# Reading a nanobody interface on an archaeal plasmid stabilization protein

The surface covered by this nanobody lay near the N-terminus of its target, a plasmid stabilization protein from Archaea. It comprised a β-strand and neighbouring helical stretches, with a mix of hydrophobic and charged side chains. All structures and outcomes below were computed, and none was confirmed by experiment.

Target sequence: MYKLLIRVKLSKELRKLNKKNHVLFEAIFKKADEICINPQHYKNLNYPLNKYKRVHIDSNFVLCFSVDEKAQTVTLVKLAHHKDAY

Starting nanobody (VHH): QLQLVESGGGLVQPGGSLRLSCEASGFDFRFFKMGWYRQAPGKQRELVAFITVGGSTNYADSVKGRFTISRDNAKNTVYLQMNSLRPEDTAIYYCATLGGVVEDGGEAEDYWGKGTPVTVSS

The two are predicted to dock like this:
């Protein structure tokens, strides 16, 4: 199972989210656990964002993350509404 | 400065129980996946159990059903309840972070405690 990292900017957003919408907060971390089990299940984005992968969280949000195979890490980078996603 | 301090180790008879504690300071404990590792003499360090931010747990096969990992975010503490101890559980037990919060372009370093020795012997 891969190690989970969270970018500082996203962690600040997630603290606020935990208070405002705890259900979405829990869904994000449930998905994060799934990602860390088999991150290669997820397809990379197209160039120039090809270092990143994305996944939907419910019908409204997209979670962007990266995978480092050498370090065995998954880094959560950004949460976006699906209208604003890459 | 981030620190992890383990306690609760000691000498116990086979079949006995111990509760290990790991108190964290210098970071926002809530966002860290936490693990317990152990290292017996002459062996490689091995992951015993981990607990995620969301509270999901995972155990090495050798300890399933006997050990329980838990966390108390208000006290910045992770626990390992060890029941039905066996001589092969003898090791130094370490608390460690398994990820965390990073700056853009930065790398997370794992933080480790000094370890607490556990000896299971009659």
């Amino acid at each position: 199972m891969y190690k989970l990292l969270i970018r500082v900017k996203l962690s600040k957003e997630l603290r606020k989210l935990n208070k405002k919408n705890h259900v979405l907060f829990e869904a994000i971390f449930k998905k994060a656990d799934e990602i860390c089990i088999n991150p290669q299940h997820y397809k990379n984005l197209n160039y120039p964002l090809n270092k990143y992968k994305r996944v939907h969280i419910d019908s409204n949000f997209v979670l962007c993350f990266s995978v480092d195979e050498k370090a065995q890490t998954v880094t959560l980078v950004k949460l976006a509404h699906h209208k604003d996603a890459y | 400065q981030l620190q992890l301090v383990e306690s609760g180790g000691g000498l116990v008879q086979p079949g006995g129980s111990l509760r290990l504690s790991c108190e964290a300071s210098g970071f926002d404990f809530r966002f860290f996946k936490m693990g317990w590792y152990r290292q017996a003499p002459g062996k490689q360090r091995e992951l015993v159990a981990f607990i995620t931010v969301g509270g999901s747990t995972n155990y090495a096969d050798s300890v399933k059903g006997r050990f329980t990992i838990s966390r108390d975010n208000a006290k910045n503490t992770v626990y390992l309840q060890m029941n039905s101890l066996r001589p092969e559980d003898t090791a130094i037990y370490y608390c460690a972070t398994l990820g965390g919060v990073v700056e853009d372009g930065g790398e997370a370093e794992d933080y480790w405690g000094k370890g607490t020795p556990v000896t299971v012997s009659s």

Residues are numbered sequentially along each chain, with no antibody numbering scheme. Each step placed a mutation in the incumbent, the best binder so far, and compared the variant with it.

## The CDR3 loop

Step 1. With G100L, the binder was predicted to bind the target less tightly than the starting design, which remained the incumbent. Neither molecule could be placed reliably on the target, so no contacts explained the loss. In general, replacing glycine with leucine both adds bulk and narrows the conformations open to a loop.

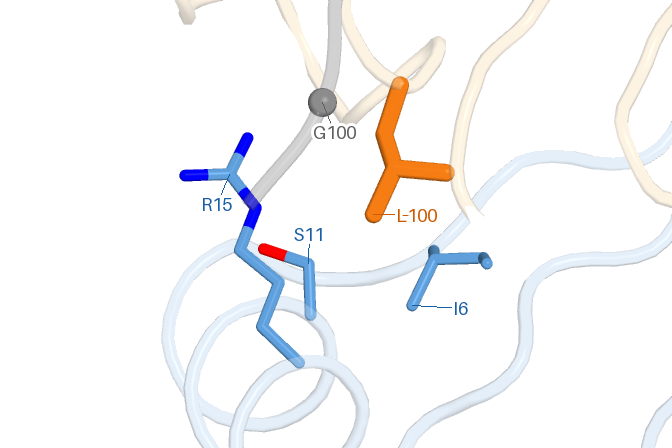
G100L with the old binder laid onto the new pose, showing the old residue in gray, the new side chain in orange and target I6, S11 and R15 in blue. Only one of the repeated predictions is pictured each time, with dashes for its possible hydrogen bonds; only those that persist from model to model count as bonds in the text.

Step 2. In the G105E variant, the modelled interaction with the target was about the same. This CDR3 position gained a negative charge, but the binding geometry was uncertain both before and after, leaving no contact to interpret. The starting design stayed.

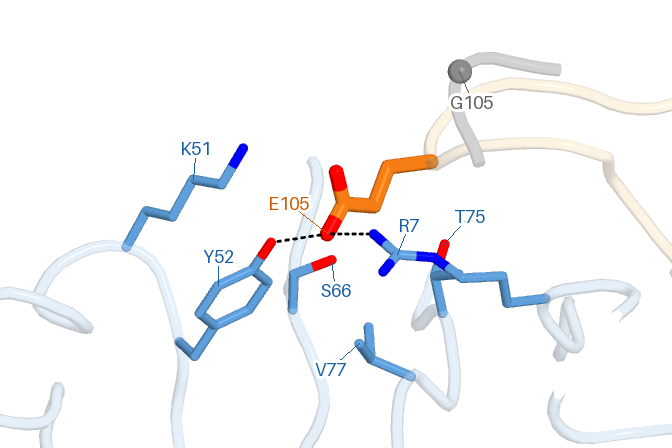
G105E with the old binder laid onto the new pose, shown with target residues including R7, K51 and Y52.

Step 3. The L98G variant was predicted to bind far more tightly than the incumbent and replaced it. The binder now had a well-defined position on the target, although G98 itself made no consistent contact. The benefit was therefore probably indirect: leucine may have crowded the base of CDR3, or glycine may have allowed a backbone shape that brought the rest of the loop into place.

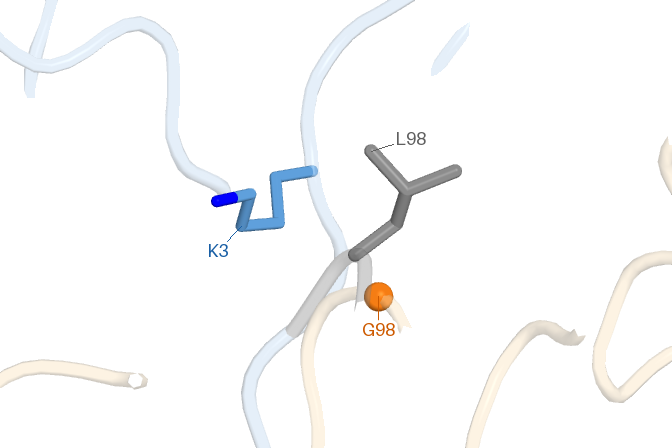
L98G, shown with target K3.

## CDR1 and the helical face

Step 4. Once F31V was engineered into the binder, the target was predicted to find it a far looser partner. In the incumbent, F31 of CDR1 nestled among target I6, S11, L14, R15, F25 and F29, a largely hydrophobic pocket between strand and helices. With valine, no dependable complex emerged. The smaller side chain probably could not fill the space occupied by the ring, and F31 was retained.

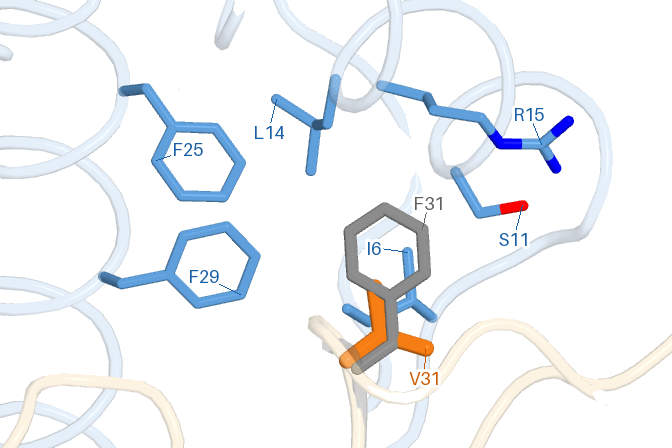
F31V among target I6, S11, L14, R15, F25 and F29.

Step 5. With R30I, the binder was expected to hold the target more tightly, and R30I/L98G became the incumbent. Binder R30 had rested against target F25 and formed a salt bridge with target E26, whereas isoleucine only grazed target R15, N18 and F25. Elsewhere, binder F50 gained contact with target M1, and binder V53 lost contact with target L4.

Giving up a salt bridge can be worthwhile, since exposed ion pairs often contribute little. A compact, neutral side chain may have sat more comfortably near the positive target R15, or the shift in CDR2 packing may have helped. The contacts did not separate these possibilities.

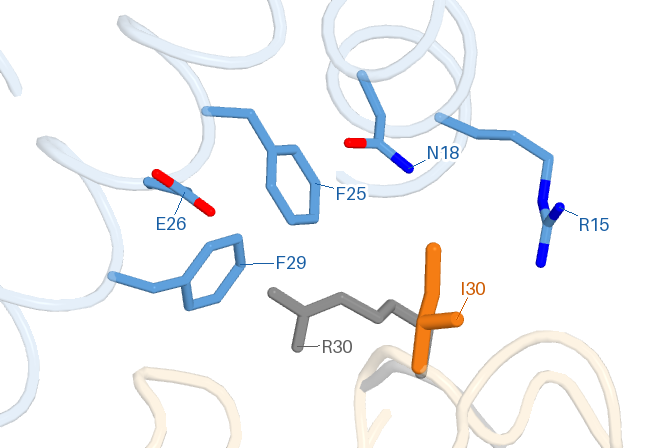
R30I with target R15, N18, F25, E26 and F29.

## CDR3 and CDR2 across strand and helix

Step 6. In the D110R variant, the computed interaction was essentially preserved. D110 of CDR3 had formed a salt bridge with target K3, while arginine found no lasting partner. Because even a charge reversal made little difference, this ion pair probably added little. The incumbent kept D110.

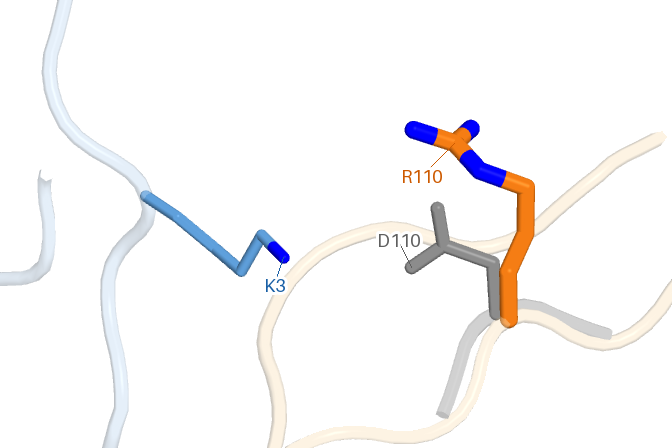
D110R, shown with target K3.

Step 7. The V101L variant was modelled as binding about as tightly as the incumbent and was not adopted. Valine at this CDR3 position lay against target V8 and S11, and leucine lay against target I6 and S11. One hydrophobic contact seemed to substitute for another, suggesting room for either aliphatic side chain.

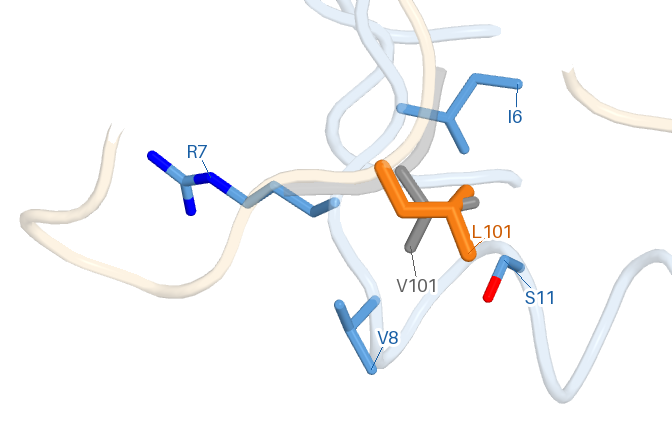
V101L with target I6, R7, V8 and S11.

Step 8. When S56G was introduced, the predicted affinity was roughly unchanged. S56 of CDR2 had made a hydrogen bond to target D33, which glycine merely brushed. The bond may have been worth little because water can satisfy the same groups, or because binder T52 also engaged that aspartate. Serine stayed in the incumbent.

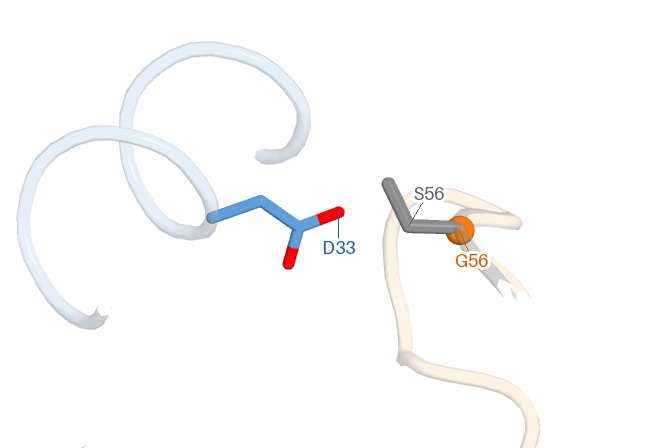
S56G, shown with target D33.

Step 9. With V102F, the binder was predicted to grip the target far less tightly, and the mutation was dropped. V102 of CDR3 had leaned on target L5 while its backbone hydrogen-bonded to the backbone of target I6 and V8, much as neighbouring β-strands pair. The phenylalanine variant had no trustworthy binding geometry. Such pairing holds two chains close together, so the larger ring may have been unable to fit without pulling them apart.

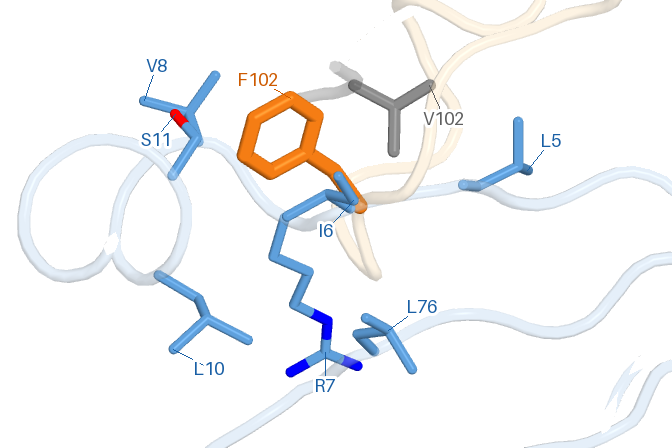
The V102F variant laid onto the earlier design's pose, with target residues including L5, I6, R7 and V8.

## The helical contacts of CDR1 and CDR2

Step 10. In the I30W variant, the modelled interaction was greatly weakened. Isoleucine's light contacts with target R15, N18 and F25 gave way to tryptophan pressed against F25. Aromatic rings often pair well, but this large one may have disturbed the seating of CDR1, including the adjacent binder F31. The incumbent was unchanged.

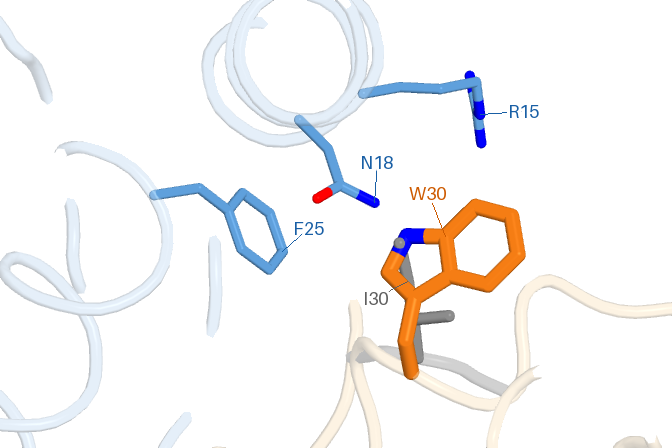
I30W with target R15, N18 and F25.

Step 11. The I30F variant was computed to bind far less tightly than the incumbent, so I30 stayed. Phenylalanine settled against target R15 and F25, which isoleucine had only skimmed, yet closer contact brought no benefit. Since isoleucine outranked arginine, tryptophan and phenylalanine, the position seemed to suit a compact aliphatic side chain better than a long charged or bulky aromatic one.

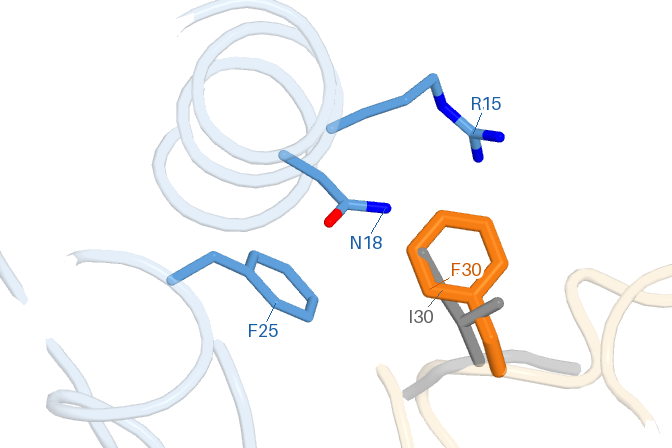
I30F with target R15, N18 and F25.

Step 12. Once T52N was built into the binder, the target was expected to find it a looser partner. T52 of CDR2 had touched target M1 and D33 and formed a hydrogen bond with the latter. Asparagine still lay against target D33 but lost both that bond and the methionine contact. Threonine offers a hydroxyl beside a methyl group, which plausibly suited these polar and nonpolar neighbours, and it was retained.

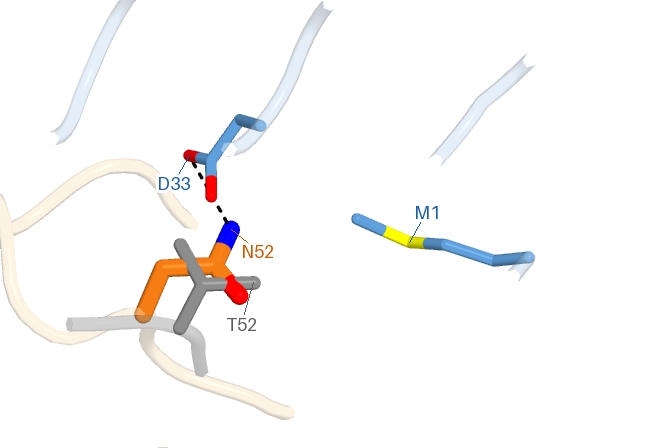
T52N with target M1 and D33.

## CDR3 along the target strand

Step 13. With G100L, now placed in the R30I/L98G incumbent, the binder was predicted to bind far less tightly. The backbone of binder G100 had hydrogen-bonded to the backbone of target L4 and I6, and the leucine variant could not be positioned with confidence. Close pairing here probably depended on glycine's small size or conformational freedom, so glycine stayed. The result agreed in direction with step 1, and the loss may have been larger because there was now a defined interface to disrupt.

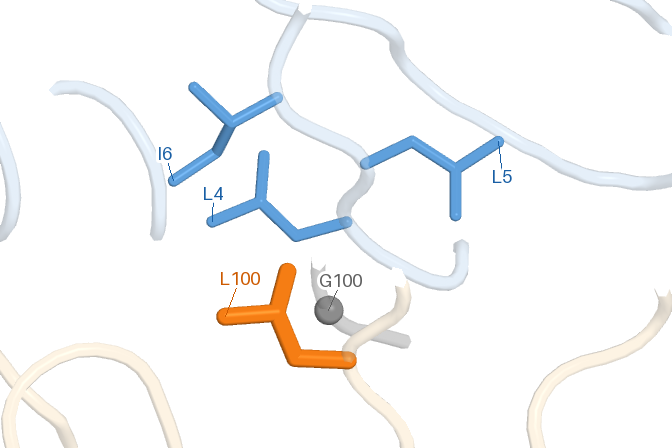
G100L with target L4, L5 and I6.

Step 14. In the D104Q variant, the predicted interaction was sharply weakened, and the incumbent stood. Binder D104 had sat against target R7 and formed a salt bridge with it. With the longer, uncharged glutamine, the binder's placement became uncertain. This suggested that aspartate's charge, its short reach or both mattered here. Set beside D110R, the result illustrated how differently two salt-bridging positions can respond to mutation.

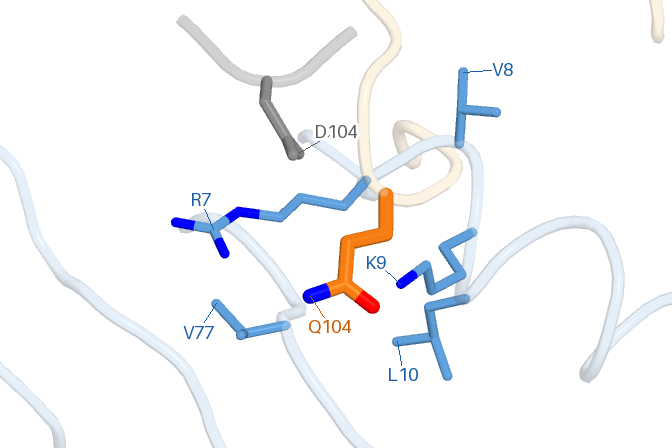
The D104Q variant laid onto the earlier design's pose, with target R7, V8, K9, L10 and V77.

Step 15. The E103Y variant was modelled as binding much less tightly than the incumbent and was set aside. Binder E103 had rested against target V8 without forming a salt bridge, and tyrosine left no reliable complex to inspect. That modest contact did not fully explain so large a loss. The ring may have fitted poorly, or the negative charge may have been useful beside a basic stretch of the target.

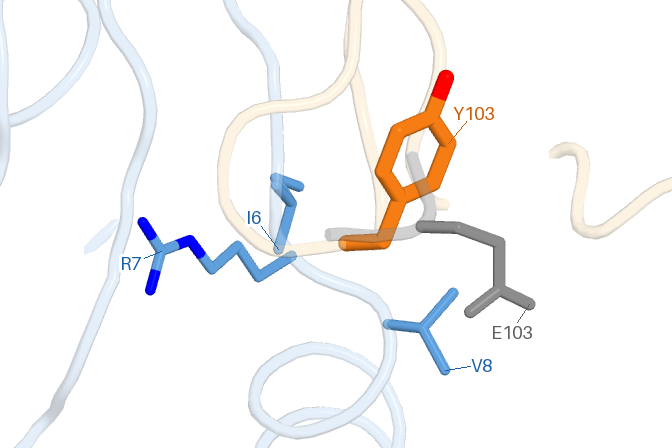
The E103Y variant laid onto the earlier design's pose, with target I6, R7 and V8.

## Within the CDR1 loop

Step 16. When F32Y was engineered into the binder, the target was predicted to find it a tighter partner, and the mutation was carried forward. Neither phenylalanine nor tyrosine made a persistent contact with the target, so direct contacts did not account for the gain. The added hydroxyl may have steadied the binder's own loops next to F31, though this remained conjecture.

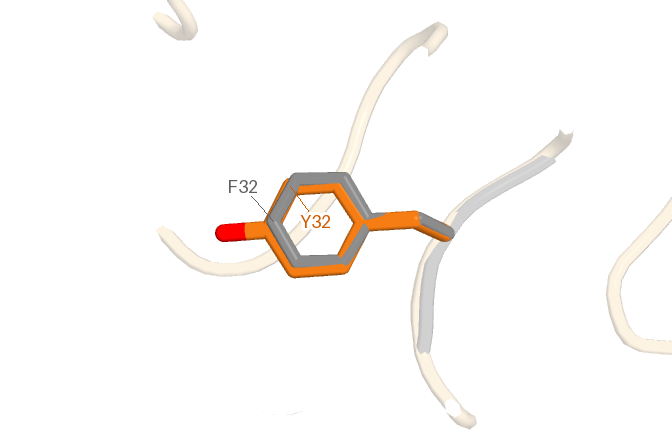
F32Y, with no target residue close enough to be drawn.

## The interface as a whole

The best design in the series was R30I/F32Y/L98G. It was predicted to bind far more tightly than the starting nanobody, and its interface was modelled with confidence.

Its sequence: QLQLVESGGGLVQPGGSLRLSCEASGFDFIFYKMGWYRQAPGKQRELVAFITVGGSTNYADSVKGRFTISRDNAKNTVYLQMNSLRPEDTAIYYCATGGGVVEDGGEAEDYWGKGTPVTVSS

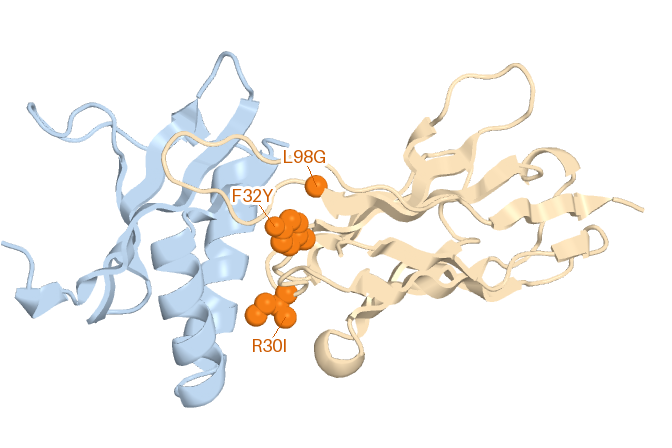
The whole R30I/F32Y/L98G complex, with the target in pale blue, the binder in pale orange and the side chains that differ from the start as orange spheres.

The predictions favored a binder that paired its CDR3 backbone with the target from L4 to V8 and filled the adjoining hydrophobic pocket with the ring of binder F31. Along CDR3, they preferred glycine at 100, a compact valine at 102, glutamate at 103 and aspartate at 104, facing target R7. In CDR2, they favored threonine at 52, against target M1 and D33. Around this core, the preferred binder residues were isoleucine at 30, tyrosine at 32 and glycine at 98, the latter two probably acting through loop shape.

Binder positions 56, 101 and 110 tolerated the substitutions tried, while position 105 was examined only in a design without a reliable placement. Binder D28 formed a salt bridge with target R15, and binder F50 and V53 lay against target M1 and F29 respectively, but their importance was not tested.

For this surface, the predictions argued against shrinking binder F31, placing leucine at 98 or 100, putting aromatic rings at 30, 102 or 103, and exchanging T52 or D104 for an amide side chain.